# Side-chain replacements in a minibinder for a LysR family regulator

Target, a LysR family transcriptional regulator from Burkholderiaceae (possibly a single domain): MPPIDWSHLRYILAVARGGGYAGAGRRLNVDPTVVRRRIRAIESALCFKLFQRALDGRLHPTKACEEVISRAEIVEAQISCLSATVKGLDAQ

Starting design, a 72-residue minibinder: SSEEEIERIARRLIRLWRGGDPEEMRRLLREVKSMDPSFREEVIERLARSGAMSPEEFIIAILDMIALAENQ

Predicted complex (target, then binder):
């Protein structure tokens, strides 16, 4: 199996949290066109849309993307908890 | 029915992810790629909501699907 790239999740979460490529770019400190290109590549690889532009001009997650986001946030929280536990062990 | 087909594909993705042949997984992903976009979204939603995968397993499966597609 080829290696997985966890940074894909960072981009997906940033777009969801920033409400679009510009907001994601600010959160990630990268140009919005880089963010858009990364999301389009992920969508091509997965064969489904992650975001759709609503009539208000904002990007909204698709239903499938919502499932990805909710699980990614759980995993993110678990990693943060594990990191805190490891630091606690080191302090002992 | 389309509901039965969605369920069949979701169950097959779970099986292949857990110990199946990577080439069979690539073939299934190509088959999914040929489907209507709404059908593909429903497969992912069913995969997520099946209860068969933990959040960690689901995320690793998504990332594996991206990695497999990127290495074609």
């Amino acid at each position: 199996m080829p290696p997985i790239d966890w940074s894909h999740l960072r981009y997906i979460l940033a777009v969801a949290r920033g409400g679009g490529y510009a907001g994601a770019g600010r959160r990630l400190n990268v140009d919005p066109t880089v963010v858009r290109r990364r999301i389009r590549a992920i969508e091509s690889a997965l064969c489904f849309k992650l975001f759709q532009r609503a009539l208000d001009g904002r990007l909204h997650p698709t239903k499938a993307c919502e499932e990805v986001i909710s699980r990614a946030e759980i995993v993110e929280a678990q990693i943060s908890c594990l990191s805190a536990t490891v630091k606690g062990l080191d302090a002992q | 029915s389309s509901e039965e087909e969605i369920e069949r594909i979701a169950r097959r993705l779970i099986r292949l992810w857990r110990g199946g042949d990577p080439e069979e997984m690539r073939r299934l992903l190509r088959e999914v790629k040929s489907m209507d976009p709404s059908f593909r979204e429903e497969v992912i939603e069913r995969l997520a909501r099946s209860g068969a995968m933990s959040p960690e397993e689901f995320i690793i499966a998504i990332l594996d699907m991206i990695a497999l597609a990127e290495n074609q």

The site is mostly helical. Binder helix 3 lies along target C47, F48, K63, A64, E67 and R71. Binder helix 4 covers nonpolar target residues including W6, L9, I42, L46 and V68, and reaches the loop beginning at target M1.

All structures and outcomes here come from computation, with nothing measured. Each round alters the best design so far, called the parent, and is judged against it.

## Round 1

Would the R49->K variant be a stronger or a weaker candidate for binding the target?

Result: Neither; it is predicted to be about equivalent, and the parent stays. Binder R49, in helix 3, forms a salt bridge with target E67. Lysine, also long and positively charged, keeps that bridge, which probably explains the tie.

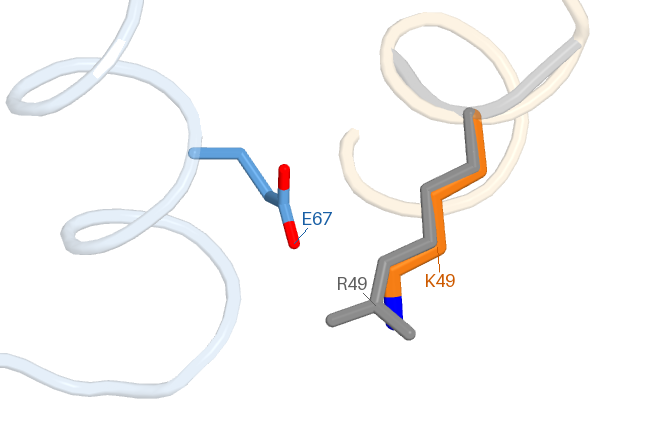
R49->K beside target E67, with the old side chain gray, the new one orange and target residues blue. In every panel, a dashed line is a polar contact in that particular model; only those that persist from model to model count as bonds in the text.

## Round 2

Which direction does affinity move with R49->W?

Result: Sharply downward in the prediction, so the parent stays. The variant has no reliable placement on the target. Tryptophan is bulky and uncharged, and presumably cannot replace the salt bridge to target E67.

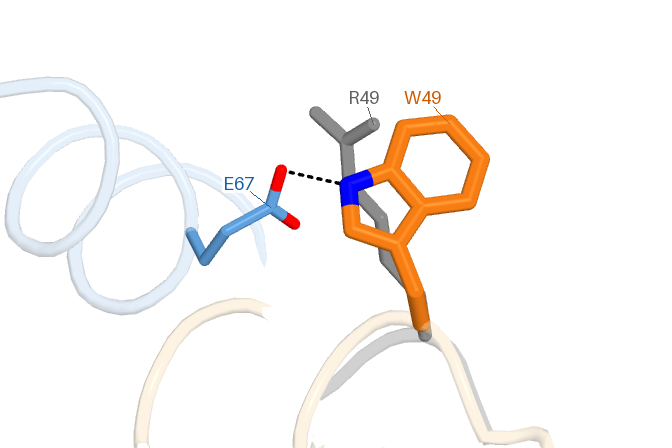
R49->W with target E67.

## Round 3

Will I59->W let the binder engage the target more strongly?

Result: No, far less strongly as modelled, and it is discarded. Binder I59, in helix 4, nestles among target W6, L9, R71 and A72. With tryptophan the binding geometry becomes uncertain, suggesting too little room for its rings.

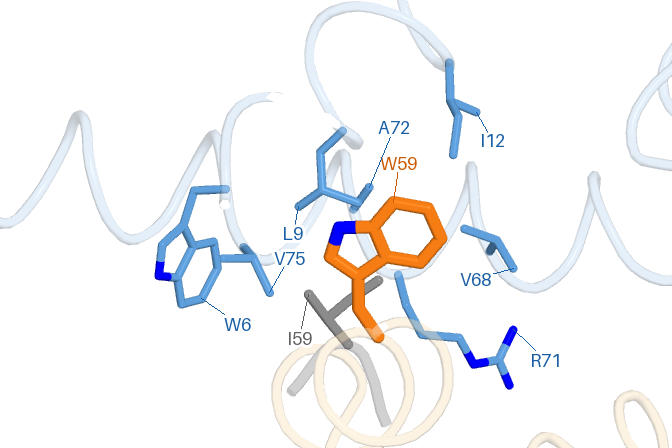
I59->W overlaid on the parent's pose, among target W6, L9, I12, V68, R71, A72 and V75.

## Round 4

True or false: I44->P would cost the binder some of its binding.

Result: True; the predicted loss is large, and the parent stands. Proline still meets target F48 and A64, as isoleucine does. However, binder E41 leaves target A64, binder I62 leaves target V68, and the salt bridge from binder R49 breaks. Proline lacks a backbone NH and may distort helix 3.

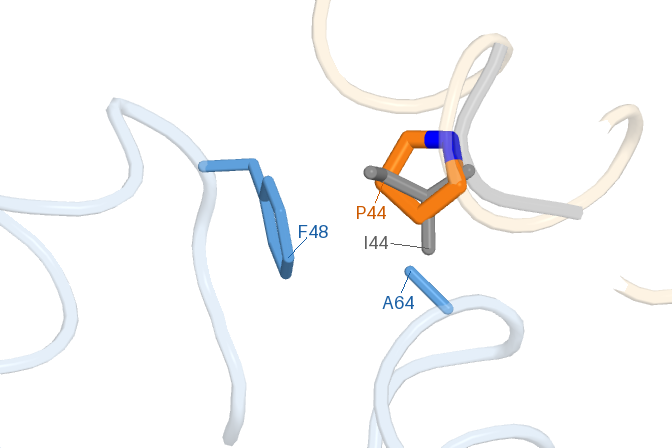
I44->P with target F48 and A64.

## Round 5

Would dropping I44->L + E45->G + I59->M from the panel mean missing a better binder?

Result: No, drop it; predicted binding declines steeply. In the parent, these positions rest against target F48 and A64, K63 and A64, and the hollow by L9, respectively. The variant yields no trustworthy complex. Glycine may loosen helix 3 while the other replacements alter the fit, but their effects cannot be separated.

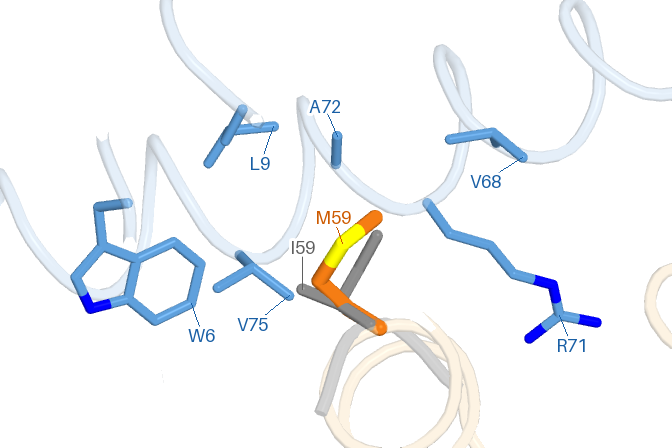
I59->M among target W6, L9, V68, R71, A72 and V75.

## Round 6

Is L63->Y a stronger or a weaker candidate?

Result: Much weaker, the prediction says, and it is set aside. Binder L63, in helix 4, fits between target I4, W6, H8 and L9. The tyrosine variant cannot be placed with confidence, perhaps because a rigid ring with a polar tip suits this recess poorly.

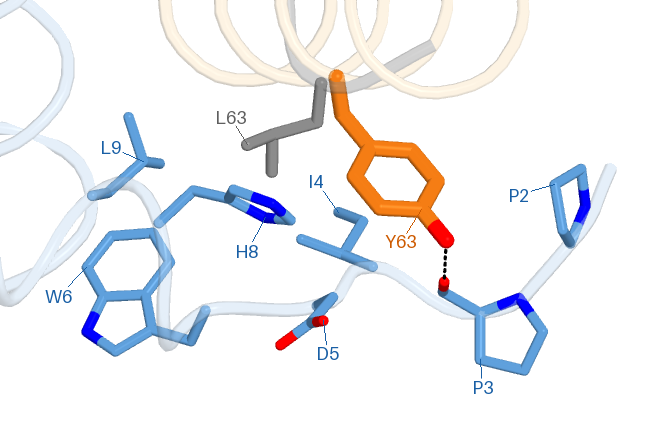
L63->Y beside target P2 through W6, H8 and L9.

## Round 7

Which way does affinity move with L63->Q?

Result: Downward in the model, so leucine stays. Glutamine keeps target I4 and hydrogen-bonds to the backbone of target D5, but gives up W6, H8 and L9. Binder I59 and I60 shift from target W6 to I4. Binder E70 gains a hydrogen bond to target H8, while binder E56 loses its bond to target Q78. The new polar contacts apparently do not repay the lost nonpolar fit.

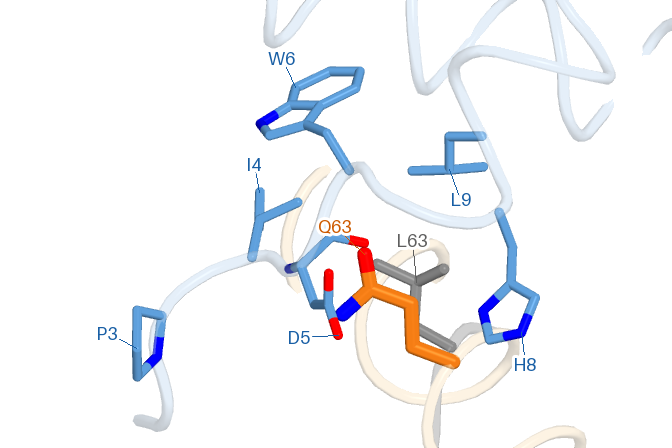
L63->Q beside target P3 through W6, H8 and L9.

## Round 8

Will I66->F give the binder a firmer hold?

Result: No, a far weaker one is predicted, and the parent remains. Binder I66, in helix 4, sits against target H8, I42 and L46. Phenylalanine leaves the arrangement unresolved; although nonpolar, it is probably too large here.

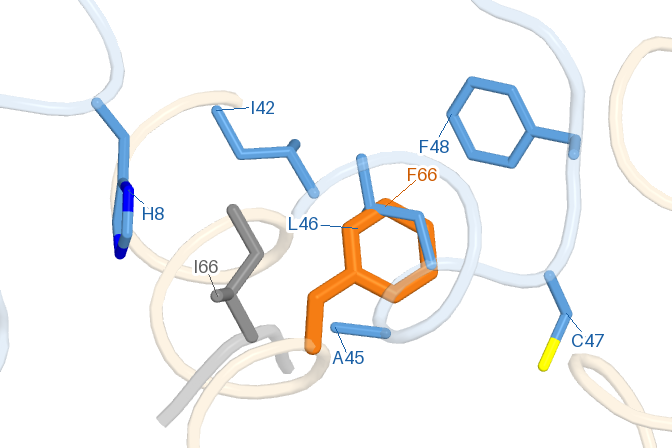
I66->F overlaid on the parent's pose, with target H8, I42 and A45 through F48.

## Round 9

True or false: A48->Y would cost the binder some of its binding.

Result: True, much of it by prediction, so alanine stays. Binder A48, in helix 3, lies close to target E67 and R71, and its backbone hydrogen-bonds to R71. No dependable complex emerges with tyrosine, which may block that close approach.

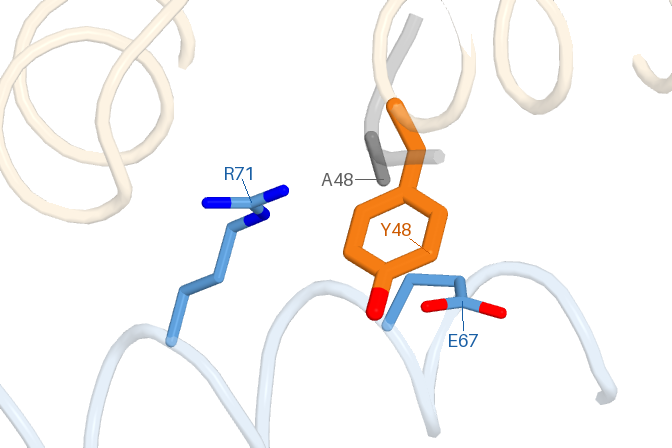
A48->Y with target E67 and R71.

## Round 10

Would leaving out P22->A mean missing a better binder?

Result: Yes, keep it; it is predicted to bind better and becomes the parent. Binder P22, in helix 2, makes no lasting target contact, and alanine only grazes target M1. So faint a touch explains little, though removing proline may steady the helix.

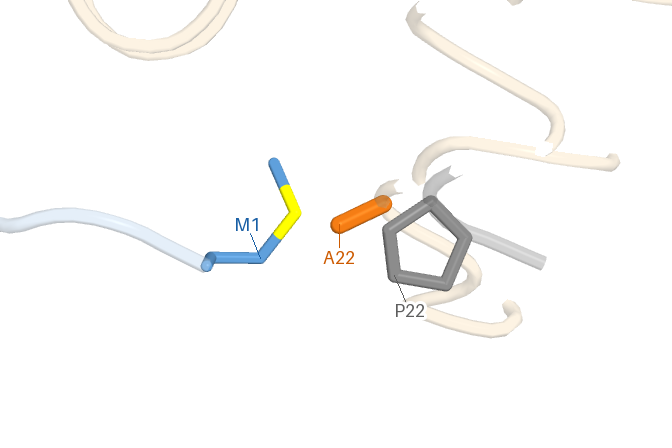
P22->A near target M1.

## Round 11

Would D64->L make a stronger or a weaker candidate?

Result: A much weaker one, as computed, and it is not kept. Binder D64, in helix 4, touches target M1. Leucine adds target P2, and binder E45 gains a hydrogen bond to the backbone of target A64. Yet binder A48 no longer rests against target R71, nor binder L68 against target M1. The replacement may shift how the binder sits.

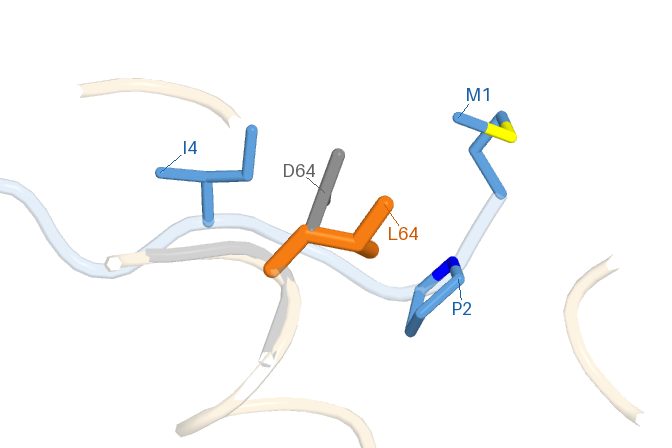
D64->L with target M1, P2 and I4.

## Round 12

Where does I59->L take the affinity?

Result: Far downward in the prediction, so isoleucine stays. Leucine retains target L9, R71 and A72 and adds W6 and V75, which binder E56 now also reaches. But binder R49 parts from target E67, and binder A48 loses its snug fit with target R71. Moving a branch within the side chain seems enough to unsettle helix 3.

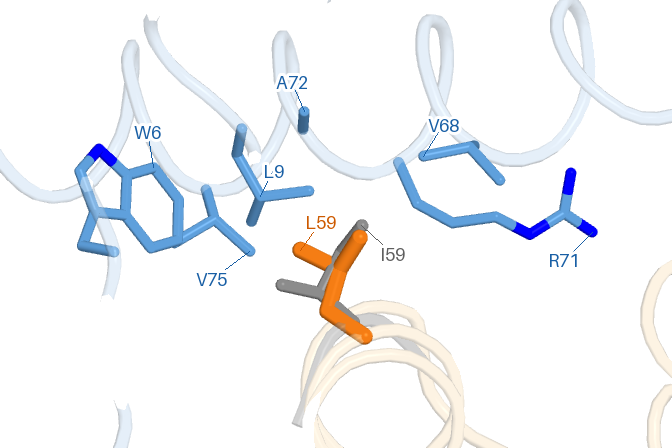
I59->L among target W6, L9, V68, R71, A72 and V75.

## Round 13

Will E45->I + R49->G + D64->L let the binder engage more strongly?

Result: No, less strongly in the model, and the parent holds. Binder I45 keeps target K63 and A64, and L64 keeps target M1, but glycine cannot bridge to target E67. Binder A48 and L68 lose the same contacts as in round 11. The contacts do not explain why this decline is smaller than with D64->L alone.

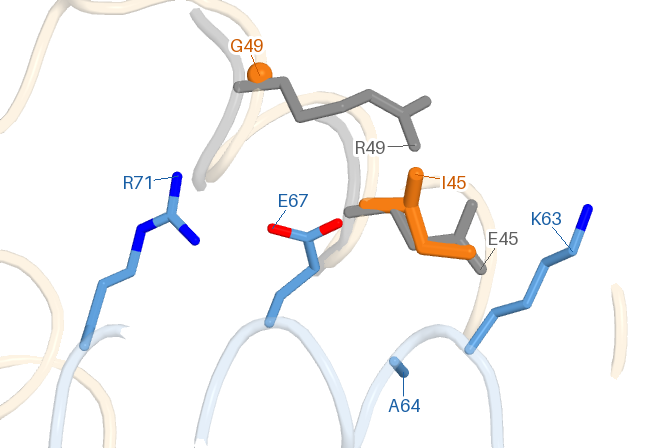
E45->I + R49->G with target K63, A64, E67 and R71.

## Round 14

True or false: A69->M would cost the binder some of its binding.

Result: False; it gains predicted binding and becomes the parent. Binder position 69, in helix 4, touches target A45 both before and after. With no new partner to explain the gain, one possibility is that the longer, flexible methionine covers this nonpolar spot more fully.

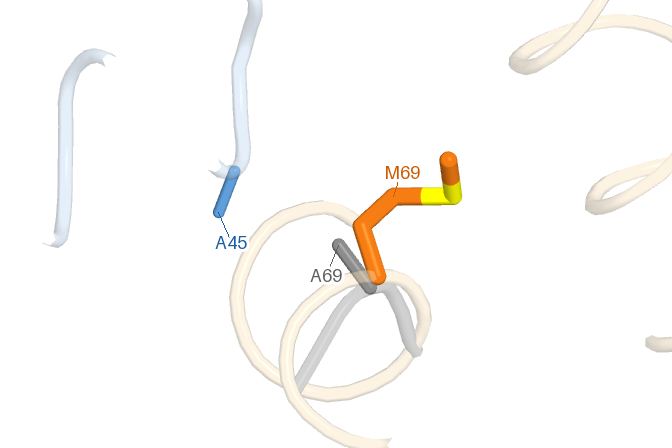
A69->M with target A45.

## Round 15

Would dropping E56->R mean missing a better binder?

Result: No, drop it; modelled binding falls sharply. Binder E56, in helix 4, hydrogen-bonds to target Q78, whereas arginine merely brushes target V75. Losing that bond and placing a positive charge in the region of target R71 may both contribute.

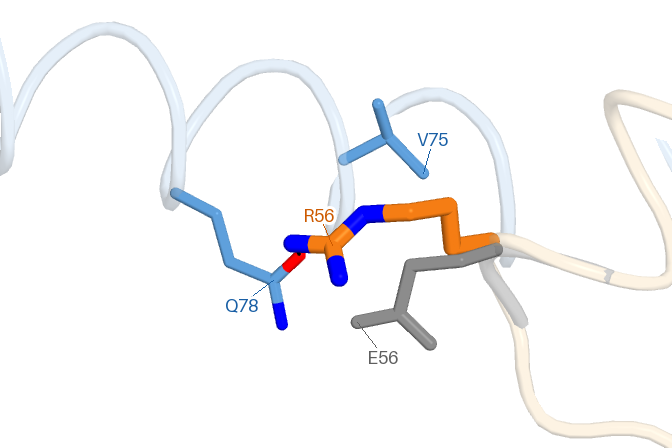
E56->R with target V75 and Q78.

## Round 16

Is V32->T + P37->S + I62->F a stronger or a weaker candidate?

Result: Stronger by prediction, and all three replacements pass to the new parent. Binder position 32, in helix 2, still has no steady target partner. In helix 3, serine meets target F48, which proline does not. In helix 4, isoleucine reaches only target V68, while phenylalanine also reaches I12 and L46, plausibly filling spare nonpolar space. Binder A22 settles against target M1, D64 adds target I4, and E70 hydrogen-bonds to target H8. No single replacement can be credited.

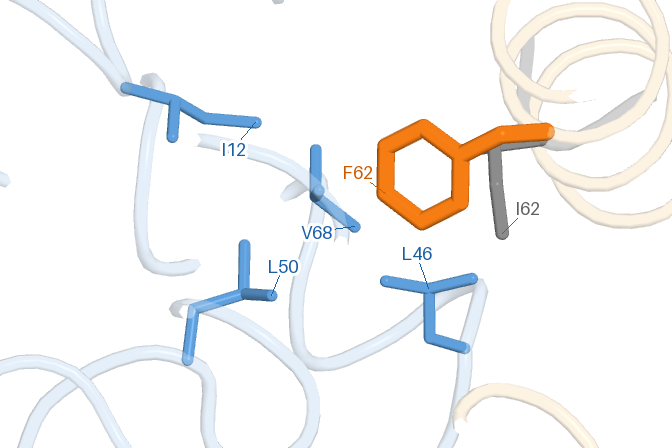
I62->F among target I12, L46, L50 and V68.

## Round 17

Which direction does affinity move with R49->M + I59->L + L68->F?

Result: Steeply downward, as computed, leaving the parent in place. Methionine trades the salt bridge for glancing contact with target E67 and R71. Leucine adds target V75, while phenylalanine, in helix 4, gives up target M1 and P2. Binder A48 stops resting against target R71, E56 loses target Q78, and D64 loses target M1. I59->L is costly alone in round 12, so the others' share is unclear.

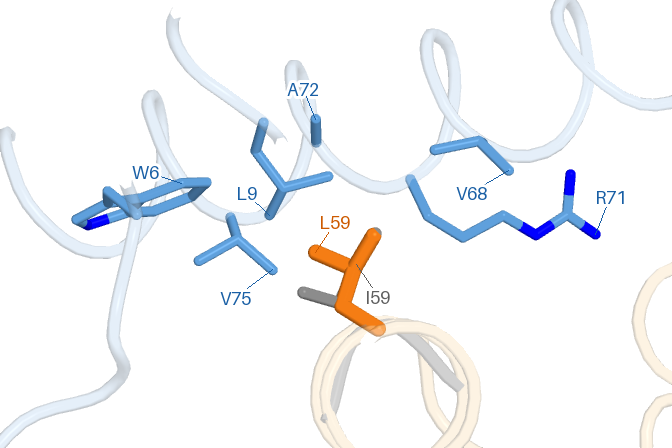
I59->L with target W6, L9, V68, R71, A72 and V75.

## Round 18

Will D64->L let the current parent engage the target more strongly?

Result: No, predicted binding is far weaker, and aspartate stays. Binder D64 now touches target M1 and I4, but with leucine no convincing complex forms. Aspartate's short, charged side chain may suit the target's amino-terminal end better, though no salt bridge is seen.

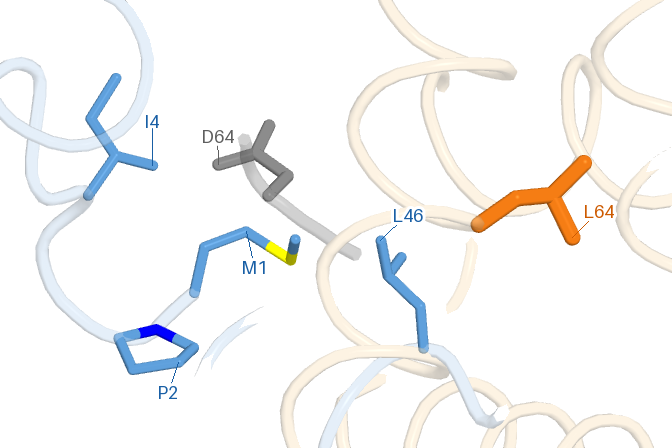
D64->L overlaid on the parent's pose, with target M1, P2, I4 and L46.

## Round 19

True or false: E41->Q would cost the binder some of its binding.

Result: False; predicted binding is about the same, and the parent is retained. In helix 3, glutamine lies against target F48 and A64 just as glutamate does, although binder I60 loses target W6. Shape seems to matter more than charge here.

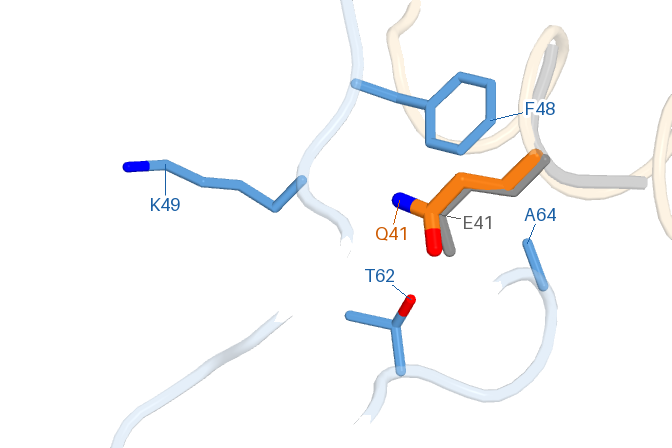
E41->Q with target F48, K49, T62 and A64.

## The best design and what this target wants

The best design carries P22->A + V32->T + P37->S + I62->F + A69->M. It is predicted to bind far better than the start, with a confidently modelled interface.

Its sequence: SSEEEIERIARRLIRLWRGGDAEEMRRLLRETKSMDSSFREEVIERLARSGAMSPEEFIIAFLDMIALMENQ

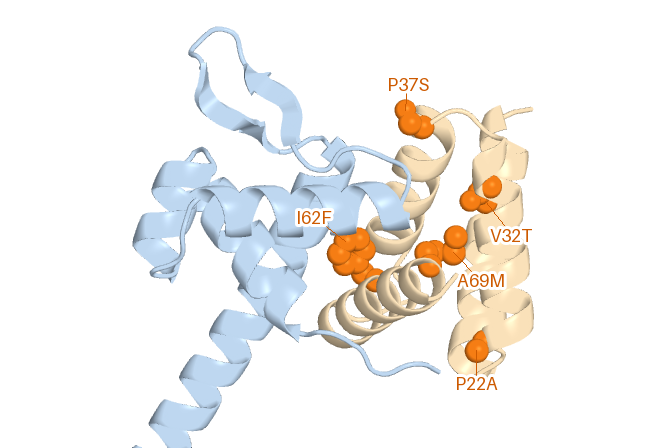
The final complex, with the target pale blue, the binder pale orange and side chains differing from the start as orange spheres.

The predictions favor a closely fitted nonpolar face on binder helix 4: I59 by target L9 and A72, L63 by target I4, W6 and H8, and I66 by target I42 and L46. Larger side chains appear welcome at binder 69, as methionine, and at 62, as phenylalanine, though the latter is tested only in combination.

In binder helix 3, they favor I44 against target F48, a small residue at 48, and arginine or lysine at 49 to pair with target E67. Binder 41 accepts glutamate or glutamine. Elsewhere on the binder, they favor alanine over proline at 22, E56 facing target Q78, and D64 beside target M1.

They disfavor aromatic rings at binder 48, 49, 59, 63 and 66, proline at 44, glutamine at 63, arginine at 56, and leucine at 59 or 64. Extra local contact is a poor guide to predicted binding when it comes with losses at target E67 or R71.